# Shaping a minibinder against a bacterial DUF1963 protein

The binder covers a broad surface of loops and helices on a bacterial DUF1963 domain-containing protein. This surface mixes aromatic and acidic side chains and includes the end of the target chain.

Target sequence: MGLKYKCKECGTSIGFEGLCWQCRAKQHRKEVNNWSVEEIEEKKNQIINSIKSLGDEKFYSTDEFDLFGDLMTRGIDCKEIAKAACEYELYYPSALYYKADEKVRDILIERIMATESSDDASCILGCLAMIEDEKSKNTLHELKINPKPWRRNLYVDTNVYAEEGGWTFNEENEYIKLNYDRCFSFEPGDKKDENGTFIARKRGEKCKHCGCELVDILVIDGRDKRFDFLGMDGIITASCCPNCIFLSEGQSNKFTLDGKSEILEYEGIEENYYTEEMLEDMVSNKLVLSEIERPLFYGAFNCDVNTIGGFASWVQDWEYRECPECGKKMRYLAQIHWDTIEDFAEGTLYIEICTDCKVITMFHQQT

Starting binder, a helical design of 66 residues: MTIEGLILQIRAHLLSFKKSRKTQEILVKLENAESEKEKEKIIKELIAHFMENVKRFLKYLKRVLG

Computed backbone of the complex, before any changes:
Amino acid sequence: MGLKYKCKECGTSIGFEGLCWQCRAKQHRKEVNNWSVEEIEEKKNQIINSIKSLGDEKFYSTDEFDLFGDLMTRGIDCKEIAKAACEYELYYPSALYYKADEKVRDILIERIMATESSDDASCILGCLAMIEDEKSKNTLHELKINPKPWRRNLYVDTNVYAEEGGWTFNEENEYIKLNYDRCFSFEPGDKKDENGTFIARKRGEKCKHCGCELVDILVIDGRDKRFDFLGMDGIITASCCPNCIFLSEGQSNKFTLDGKSEILEYEGIEENYYTEEMLEDMVSNKLVLSEIERPLFYGAFNCDVNTIGGFASWVQDWEYRECPECGKKMRYLAQIHWDTIEDFAEGTLYIEICTDCKVITMFHQQT
Amino acid sequence: MTIEGLILQIRAHLLSFKKSRKTQEILVKLENAESEKEKEKIIKELIAHFMENVKRFLKYLKRVLG
């Protein structure tokens, strides 16, 4: 194996001298958290200058993309960056336009109404979804009612692009929110609170498809005042086969507020790739719920931080499932990055909730 | 890392790429293409999208394998 060294902070095995990815990321978040007002302004200007000089280069390939993410994890107002992005016709990531002002919004509307490019249109739809004001909502709906020729090149209707902004239209074309406006995170700690909110425990039963032990991958104590916004006076449990979830369309469970859950039928695989050691690593994680409430994009731009609420870091694309019981759109509840709870895995488990039916749906994305 | 874990990750990598909305949008454009020249342009776009995804996956593998 190429794991000849120990992380200088936590002692985990790594293939080079220094800090593991998790400790390196933790150190970076401390640095970002310590930036002064003056440093933040300098970094905004650095990003704006990068946008102005970008040319044909992709913004997501620059150091300034990461810097923008850092500002968003601090909840920094980035409207000046949105103005520069709009001026230089930069539409990705859509978060550049989060809560952008009316002038930017109006320019984007003018452009999407005039464009013949489905590539530009799909990006601008996401930008308007991030603005999420009344005029942007109306525009997404109007483009569904009166579609442009570029609509035929889109995978979904224009109003579905609202999901990029964490909202959508229900069957009656009414606005509904698909994420929560509060965000909490897990962080390294000494004691997993198995009587409260925590990641992973064994269920003591086997998957009928592959034989892997089933897990309660996330347990949330909704009686915790920090989670009043969830509207659940009891325990929320997400339960799955951690092996099959990687190769399935997703898995769902019903839960009861007393902490019990019933896993619904799912498509499984016969091959079990999980060893007993991998399962023990998962349930032995050292992650605890942080005391600190986070800005909404904390999880979206920290790909090694597990979060409840806010915006997800969609590895591939935004994805909101329909409740298997009632058919309504589910709400994003949490994300768990596999490499925070086991050594081998890449990608992220997304956890969505239907509060009316007390159903959880989970699915995997990876690069 | 175990061989079993690596196999699972490779299978999941391919499945997740197939299901992504960006992949599906490129496929919709390809289905709608009217000329061979247009098809060739869209296929190049799909290949570029795939190669970007593979580069990110290889970055992960380097991190965990050393």
């Amino acid at each position: 194996m190429g794991l000849k060294y120990k992380c200088k902070e936590c002692g985990t095995s790594i293939g080079f001298e220094g800090l593991c990815w998790q400790c390196r990321a933790k150190q970076h978040r401390k640095e970002v958290n310590n930036w002064s007002v003056e440093e933040i302004e300098e970094k905004k200007n650095q990003i704006i200058n990068s946008i102005k000089s970008l040319g044909d280069e992709k913004f997501y390939s620059t150091d300034e993309f990461d810097l923008f993410g850092d500002l968003m994890t601090r909840g920094i107002d980035c409207k000046e960056i949105a103005k520069a992005a709009c001026e230089y016709e930069l539409y990705y990531p859509s978060a550049l336009y989060y809560k952008a002002d009316e002038k930017v919004r109006d320019i984007l509307i003018e452009r999407i109404m005039a464009t013949e490019s489905s590539d530009d249109a799909s990006c601008i739809l996401g930008c308007l979804a991030m603005i999420e004001d009344e005029k942007s909502k109306n525009t997404l709906h109007e483009l569904k009612i009166n579609p442009k020729p570029w609509r035929r090149n889109l995978y979904v209707d224009t109003n579905v692009y609202a999901e990029e902004g964490g909202w959508t239209f229900n069957e009656e074309n009414e606005y509904i929110k698909l994420n929560y406006d509060r965000c909490f995170s897990f962080e390294p700690g000494d004691k997993k609170d198995e009587n409260g909110t925590f990641i992973a425990r064994k269920r003591g039963e086997k998957c009928k498809h592959c034989g892997c032990e089933l897990v309660d991958i996330l347990v949330i104590d909704g009686r915790d005042k920090r989670f009043d916004f969830l509207g659940m006076d009891g325990i929320i449990t997400a339960s799955c086969c951690p092996n099959c979830i990687f190769l399935s369309e997703g898995q769902s469970n019903k839960f009861t507020l007393d902490g019990k859950s019933e896993i619904l039928e799912y498509e499984g695989i016969e091959e079990n790739y999980y060893t007993e050691e991998m399962l023990e690593d998962m349930v032995s994680n050292k992650l605890v719920l942080s005391e600190i409430e986070r800005p909404l994009f904390y999880g979206a731009f920290n790909c090694d931080v597990n979060t409840i609420g806010g915006f997800a870091s969609w590895v591939q694309d935004w994805e909101y499932r329909e409740c298997p019981e009632c058919g309504k759109k589910m709400r994003y509840l949490a994300q768990i990055h596999w490499d925070t709870i086991e050594d081998f895995a890449e990608g992220t488990l997304y956890i969505e909730i239907c509060t009316d039916c007390k159903v959880i749906t989970m699915f995997h994305q990876q690069t | 890392m175990t061989i079993e874990g690596l196999i699972l990750q490779i299978r999941a990598h391919l499945l997740s790429f197939k299901k992504s909305r960006k992949t599906q949008e490129i496929l919709v454009k390809l289905e709608n293409a009217e000329s061979e020249k247009e098809k060739e342009k869209i296929i190049k776009e799909l290949i570029a999208h795939f190669m970007e995804n593979v580069k990110r996956f290889l970055k992960y593998l380097k991190r965990v394998l050393g």

All complexes here are computer models, and all binding outcomes are predictions rather than measurements. Each step applies replacements to the running best, initially the starting binder, and they carry forward only if predicted binding improves.

## Step 1: Leu8Arg + Arg21Ala

Problem: Is this variant's predicted binding stronger or weaker?

Solution: Neither; about equal. Binder Arg8 gives up leucine's contacts with target Leu247 and Phe344, but hydrogen-bonds to Tyr274 and forms a salt bridge with Glu342. Binder Ala21 loses the salt bridge to target Asp317 while keeping its backbone hydrogen bond. Gains and losses may cancel.

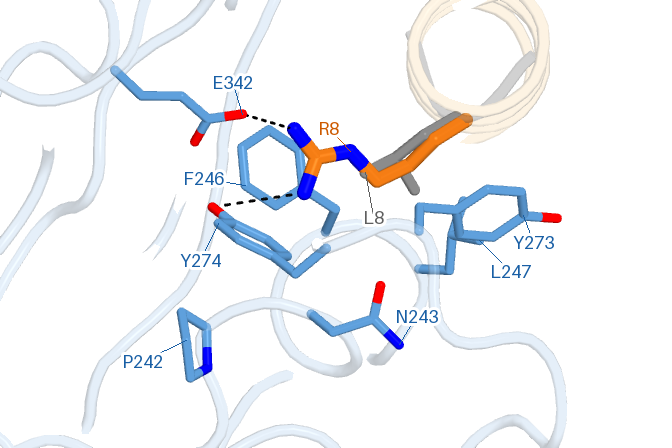
Leu8Arg, with the old side chain gray, the new one orange, and target residues including Phe246, Tyr274 and Glu342 blue. In every panel, a dashed line is a polar contact in that particular model; the text goes by what most predictions agree on, which may be fewer bonds.

## Step 2: Ser16Asn + Lys19Arg

Problem: Does this pair weaken or strengthen the modelled association?

Solution: It does neither. Binder Asn16, polar like serine, keeps the hydrogen bond to the backbone of target Gln366. Binder Arg19 switches salt-bridge partners from target Glu249 to Glu319, but also approaches the target's positively charged Arg321.

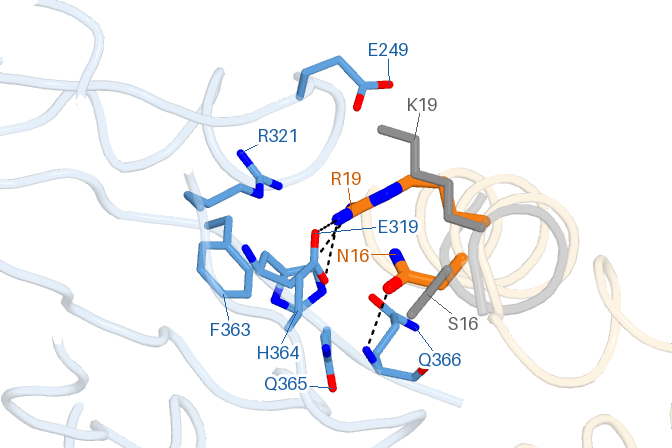
Ser16Asn + Lys19Arg beside target Glu249, Glu319, Arg321 and Gln366.

## Step 3: Leu15Gln + Arg21Trp

Problem: Do these replacements weaken the predicted interaction?

Solution: No, it is essentially unaffected. Binder Gln15 still lies against target Leu247 and adds a hydrogen bond to its backbone. Binder Trp21 gains contact with target Tyr155 and Tyr161, aromatic packing that may offset the lost salt bridge to Asp317.

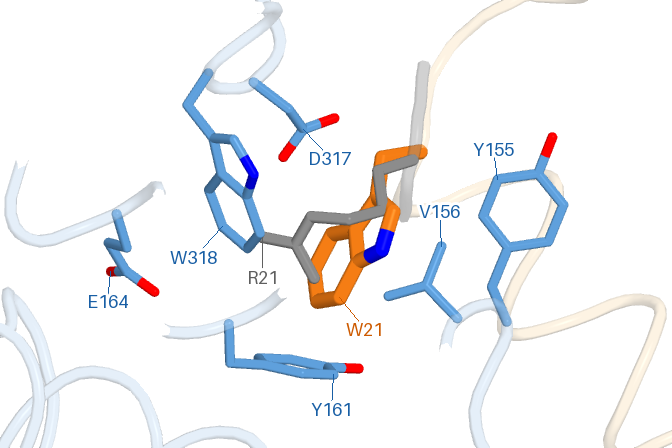
Arg21Trp among target Tyr155, Tyr161, Asp317 and Trp318.

## Step 4: Met1Gln + Ile7Tyr + Tyr60Gln

Problem: Is this trio likely to make the binder stickier?

Solution: No, predicted binding is unchanged. Binder Gln1 loses methionine's contact with target Phe344, and binder Tyr7 only grazes target Tyr273. In the binder's fourth helix, Gln60 retains just the contact with target Glu346. New packing by binder Phe57 and Val64 may compensate.

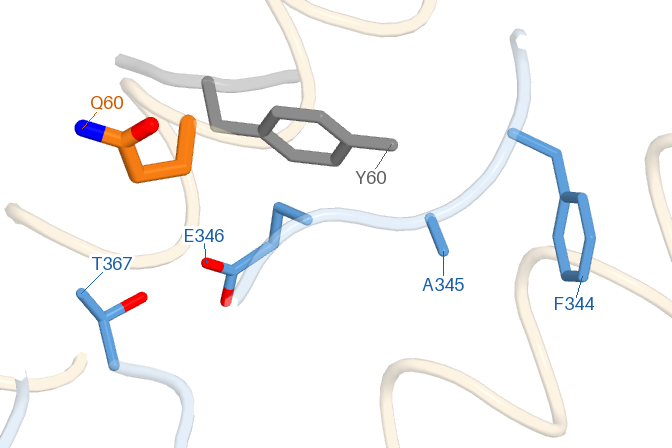
Tyr60Gln beside target Phe344, Ala345 and Glu346.

## Step 5: Arg11Glu + Glu25Asn + Tyr60Trp

Problem: If the running best acquires these replacements, which way does computed binding move?

Solution: Probably nowhere. Reversing the charge at binder position 11 removes bonds to target Glu271 and Tyr273. Possibly balancing this, binder Asn25 hydrogen-bonds to target Tyr161 and the Tyr155 backbone, while binder Trp60 bonds to target Asp339.

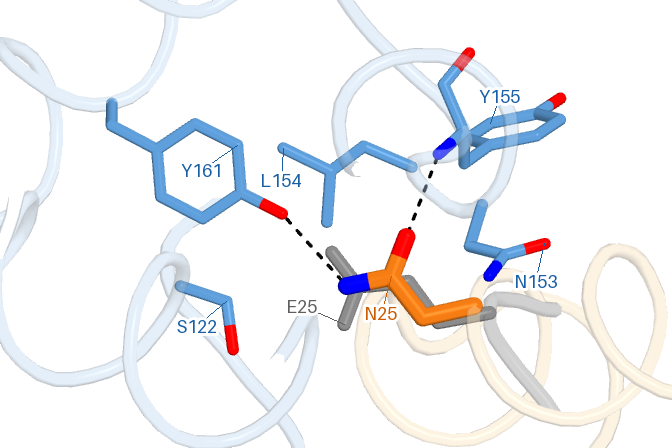
Glu25Asn near target Leu154, Tyr155 and Tyr161.

## Step 6: Arg63Glu + Val64Ile

Problem: Which word fits this variant's predicted binding: stronger or weaker?

Solution: Neither; it is about the same. Binder position 63 leaves target Trp21 and trades a salt bridge with target Asp339 for one with Arg24, so either charge finds a partner. Binder Ile64, like valine, hardly reaches target Asp343.

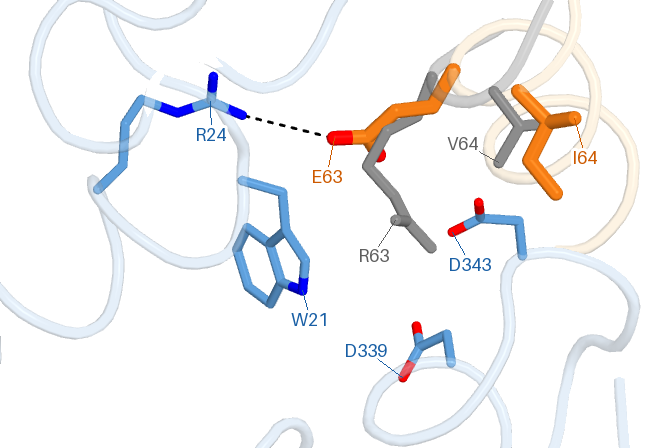
Arg63Glu + Val64Ile with target Trp21, Arg24, Asp339 and Asp343.

## Step 7: Lys22Asn + Tyr60Ser

Problem: Is the modelled association weakened or strengthened by this pair?

Solution: Neither. Binder position 22 loses its backbone hydrogen bond to target Asp317. The binder's small Ser60 hydrogen-bonds to target Glu346 but no longer covers Phe344 and Ala345. New contacts between binder Phe57 and target Thr367 may help make up the difference.

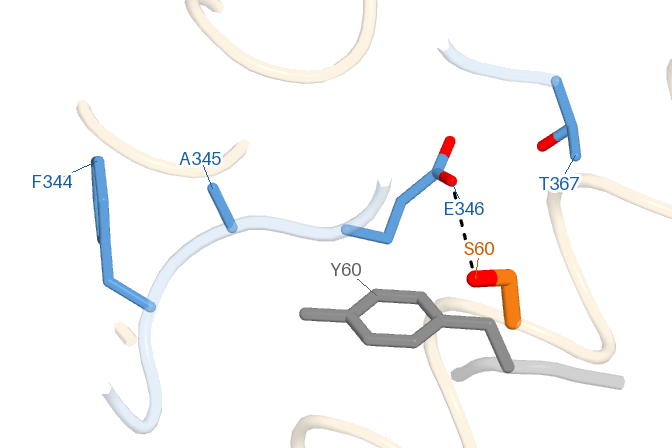
Tyr60Ser beside target Phe344, Glu346 and Thr367.

## Step 8: Leu8Trp + Arg63Pro

Problem: Does this pair weaken the computed interaction?

Solution: No, it stays much the same. Binder Trp8 keeps contact with target Phe246, Leu247 and Tyr273 and extends to Tyr274 and Met278, suggesting room for a large ring. Binder Pro63 loses arginine's contacts with target Trp21 and Asp339.

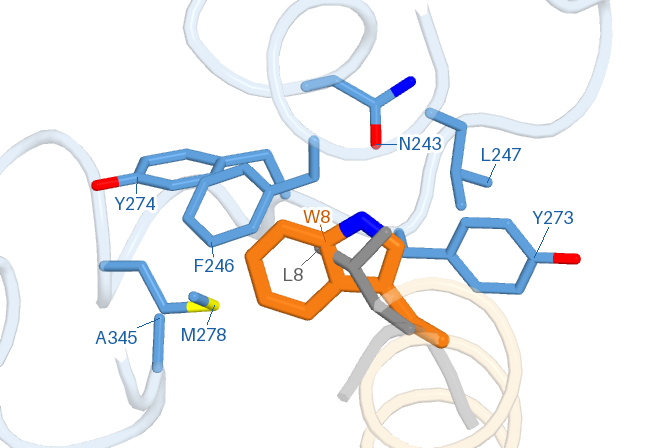
Leu8Trp among target Phe246, Leu247, Tyr273 and Met278.

## Step 9: Glu34Tyr + Glu52Gln

Problem: Is the binder expected to become stickier with these replacements?

Solution: No, likely unchanged. The binder's loop residue Glu34 only brushes target Arg152, and tyrosine finds no lasting partner. Binder position 52 has no steady contact before or after, so both sites appear peripheral.

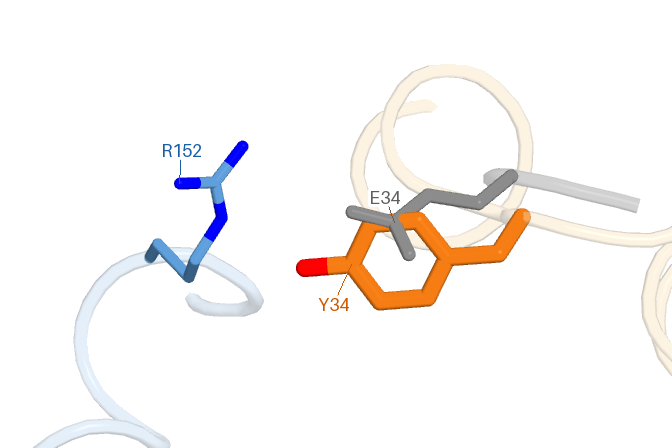
Glu34Tyr with target Arg152.

## Step 10: Leu15Glu + Arg63Leu

Problem: With this pair in the running best, where does predicted binding go?

Solution: It probably stays flat. Binder Glu15 largely loses contact with target Leu247, and binder Leu63 retains neither target Trp21 nor Asp339 as a partner. These contacts seem dispensable.

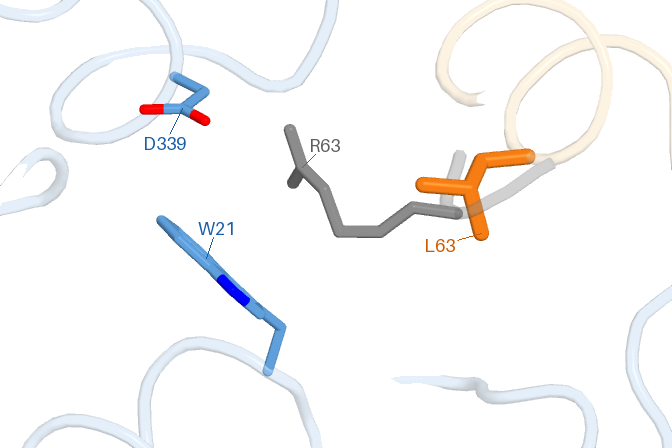
Arg63Leu with target Trp21 and Asp339.

## Step 11: His13Tyr + Glu25Asp

Problem: Is binding predicted to be stronger or weaker?

Solution: Weaker, so the starting binder remains the running best. Binder Tyr13 touches target Thr367 but lacks histidine's hydrogen bond to its backbone. The binder's shorter Asp25 bonds to the backbone of target Tyr155 but loses Tyr161. Binder Asn53 also loses its bond to target Gln316. These missing hydrogen bonds may explain the decline, though neither replacement is tested alone.

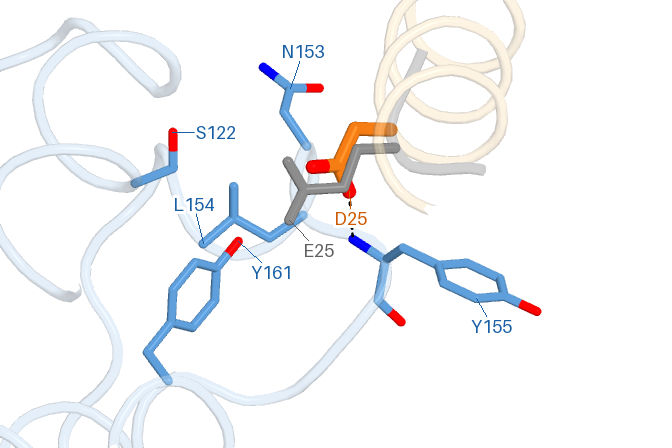
Glu25Asp near target Tyr155 and Tyr161.

## Step 12: Leu15Lys + Glu52Val

Problem: Does this variant weaken or strengthen the computed association?

Solution: It does neither. The long side chain of binder Lys15 preserves packing against target Leu247, and its charged tip pairs with Glu249. Binder Val52 makes no lasting contact. The new salt bridge may do little more than repay the cost of shedding water.

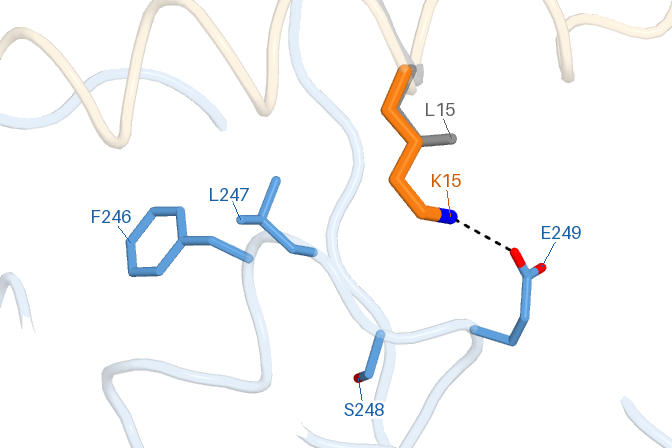
Leu15Lys beside target Leu247 and Glu249.

## Step 13: Glu25Gln + Arg56Glu

Problem: Do these replacements weaken the predicted interaction?

Solution: No, it tightens, and this variant becomes the running best. In the binder's third helix, Gln25 rests against target Leu154 and hydrogen-bonds to the Tyr155 backbone instead of Tyr161. Binder Glu56 touches target Thr367, as arginine does. A neutral amide, able to donate hydrogen bonds, may suit position 25, but the Asn25 variant only ties, and the gain belongs to the pair.

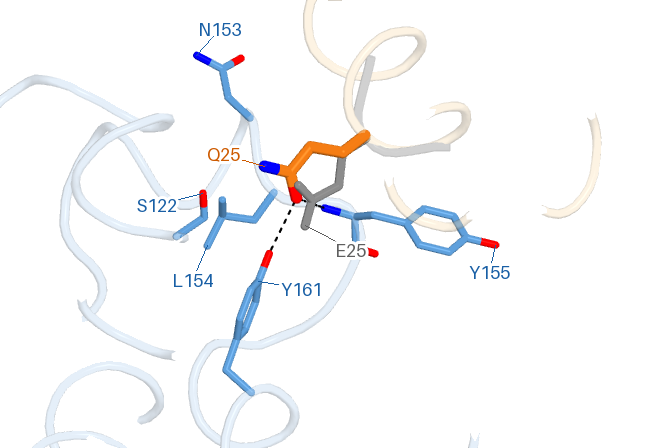
Glu25Gln near target Leu154, Tyr155 and Tyr161.

## Step 14: Glu4Arg + Leu8Asn

Problem: Is this pair likely to make the new running best stickier?

Solution: No, it is predicted to be less sticky, and the pair is dropped. Binder Asn8 keeps contact with target Tyr273 but loses Phe246, Leu247 and Tyr274. Binder Arg4 pairs with target Glu271, while binder Arg11 loses that same partner. A short polar residue plausibly covers this hydrophobic patch less well than leucine, tryptophan or arginine's long chain, though Arg4 may share responsibility.

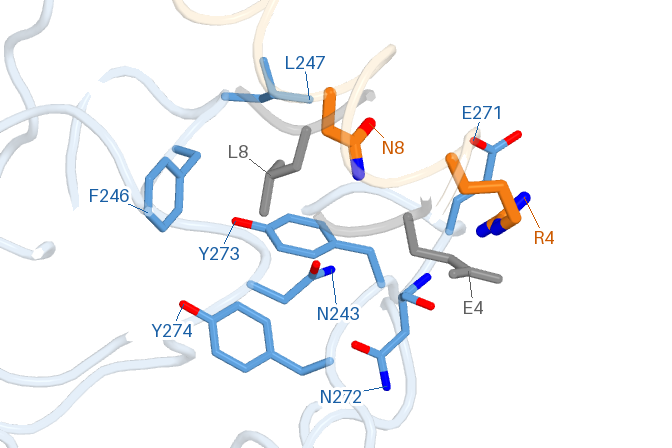
Glu4Arg + Leu8Asn among target Phe246, Leu247, Glu271 and Tyr273.

## Step 15: Leu15Lys + Tyr60Asn

Problem: If the running best takes on this pair, which way does modelled binding move?

Solution: Probably nowhere, so neither replacement is kept. Binder Lys15 again pairs with target Glu249. Binder Asn60 leaves target Phe344 and Ala345 but hydrogen-bonds to Thr367, while binder Phe57 and Val64 gain packing that may compensate.

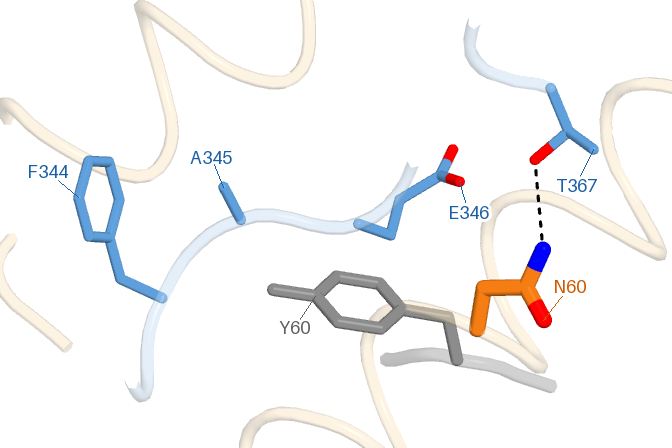
Tyr60Asn beside target Phe344, Glu346 and Thr367.

## Step 16: Gly5Lys + Glu56Lys + Tyr60Phe

Problem: Pick the word for this variant's predicted binding: stronger or weaker?

Solution: Stronger, and all three replacements carry forward. Binder Gly5 scarcely meets the target, whereas Lys5 lies against target Tyr274 and Met278 and forms a salt bridge with Glu342. Binder Lys56 still touches target Thr367. Binder Phe60 keeps tyrosine's packing without its hydrogen bond to the backbone of target Phe344. The new contacts at position 5 offer a plausible explanation, but no variant isolates them.

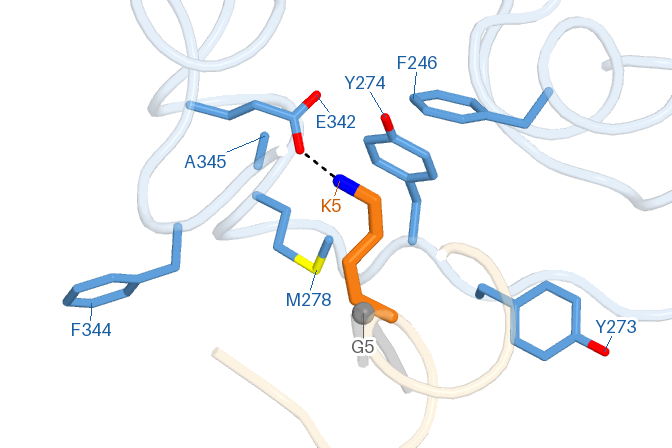
Gly5Lys near target Tyr274, Met278 and Glu342.

## Step 17: Thr2Asp + His13Asn

Problem: Does this pair weaken or strengthen the modelled association?

Solution: It strengthens it, and both replacements are kept. Binder Asp2 settles against target Met278, which threonine only skims. Binder Asn13 preserves the hydrogen bond to the backbone of target Thr367, and binder Leu14 adds a backbone-to-backbone bond there. Binder Gln9 gains a bond to target Gln366. The compact asparagine may let the loop fit more closely, although Asp2 could also contribute.

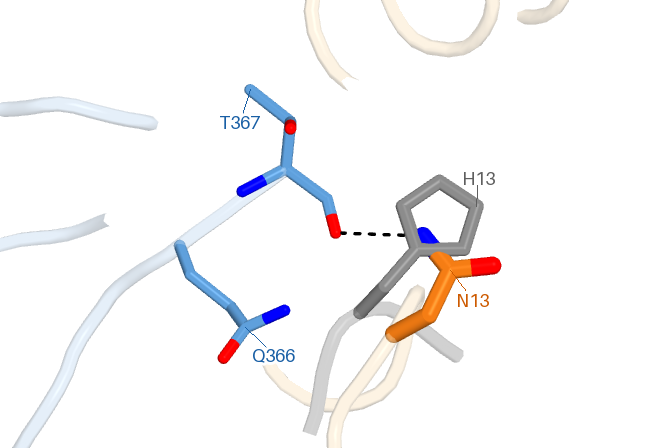
His13Asn beside target Gln366 and Thr367.

## The resulting design

The overall best is the step 17 design, predicted to bind far better than the start. It carries Thr2Asp + Gly5Lys + His13Asn + Glu25Gln + Arg56Lys + Tyr60Phe.

Final sequence: MDIEKLILQIRANLLSFKKSRKTQQILVKLENAESEKEKEKIIKELIAHFMENVKKFLKFLKRVLG

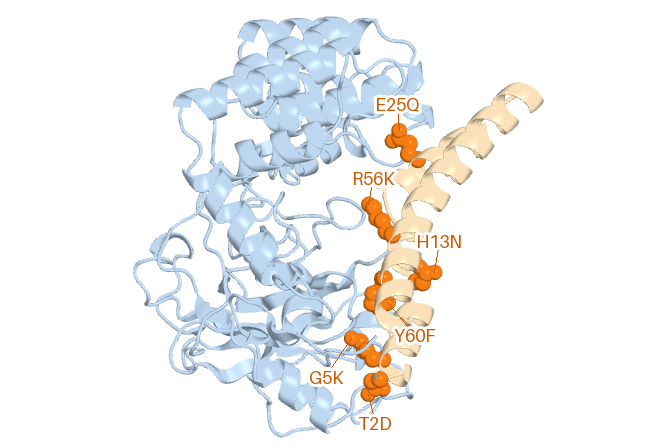
The final complex, with the target pale blue, the binder pale orange and side chains that differ from the start as orange spheres.

## What this target wants from a binder

Because replacements come in groups, preferences at single positions are inferences. On the binder's first helix, the predictions favor leucine or another sizeable side chain at position 8, covering the patch around target Phe246 and Tyr273. They also favor lysine at position 5, combining packing with a salt bridge to target Glu342, and accommodate aspartate at nearby binder position 2.

The target's terminal Gln366 and Thr367 take hydrogen bonds from binder positions 9, 13, 14 and 16, with a compact amide favored at 13. Glutamine is favored at binder position 25, where in the final model it bonds to target Ser122 and Tyr161. Binder Phe60 covers target Phe344 through Glu346, although that position, like 15, 21 and 63, tolerates varied chemistry.

The predictions argue against a short polar residue at binder position 8 combined with arginine at 4, and against a bulky ring at 13 combined with aspartate at 25. They favor adding contacts while preserving hydrophobic cover and the hydrogen bonds to the target's tail.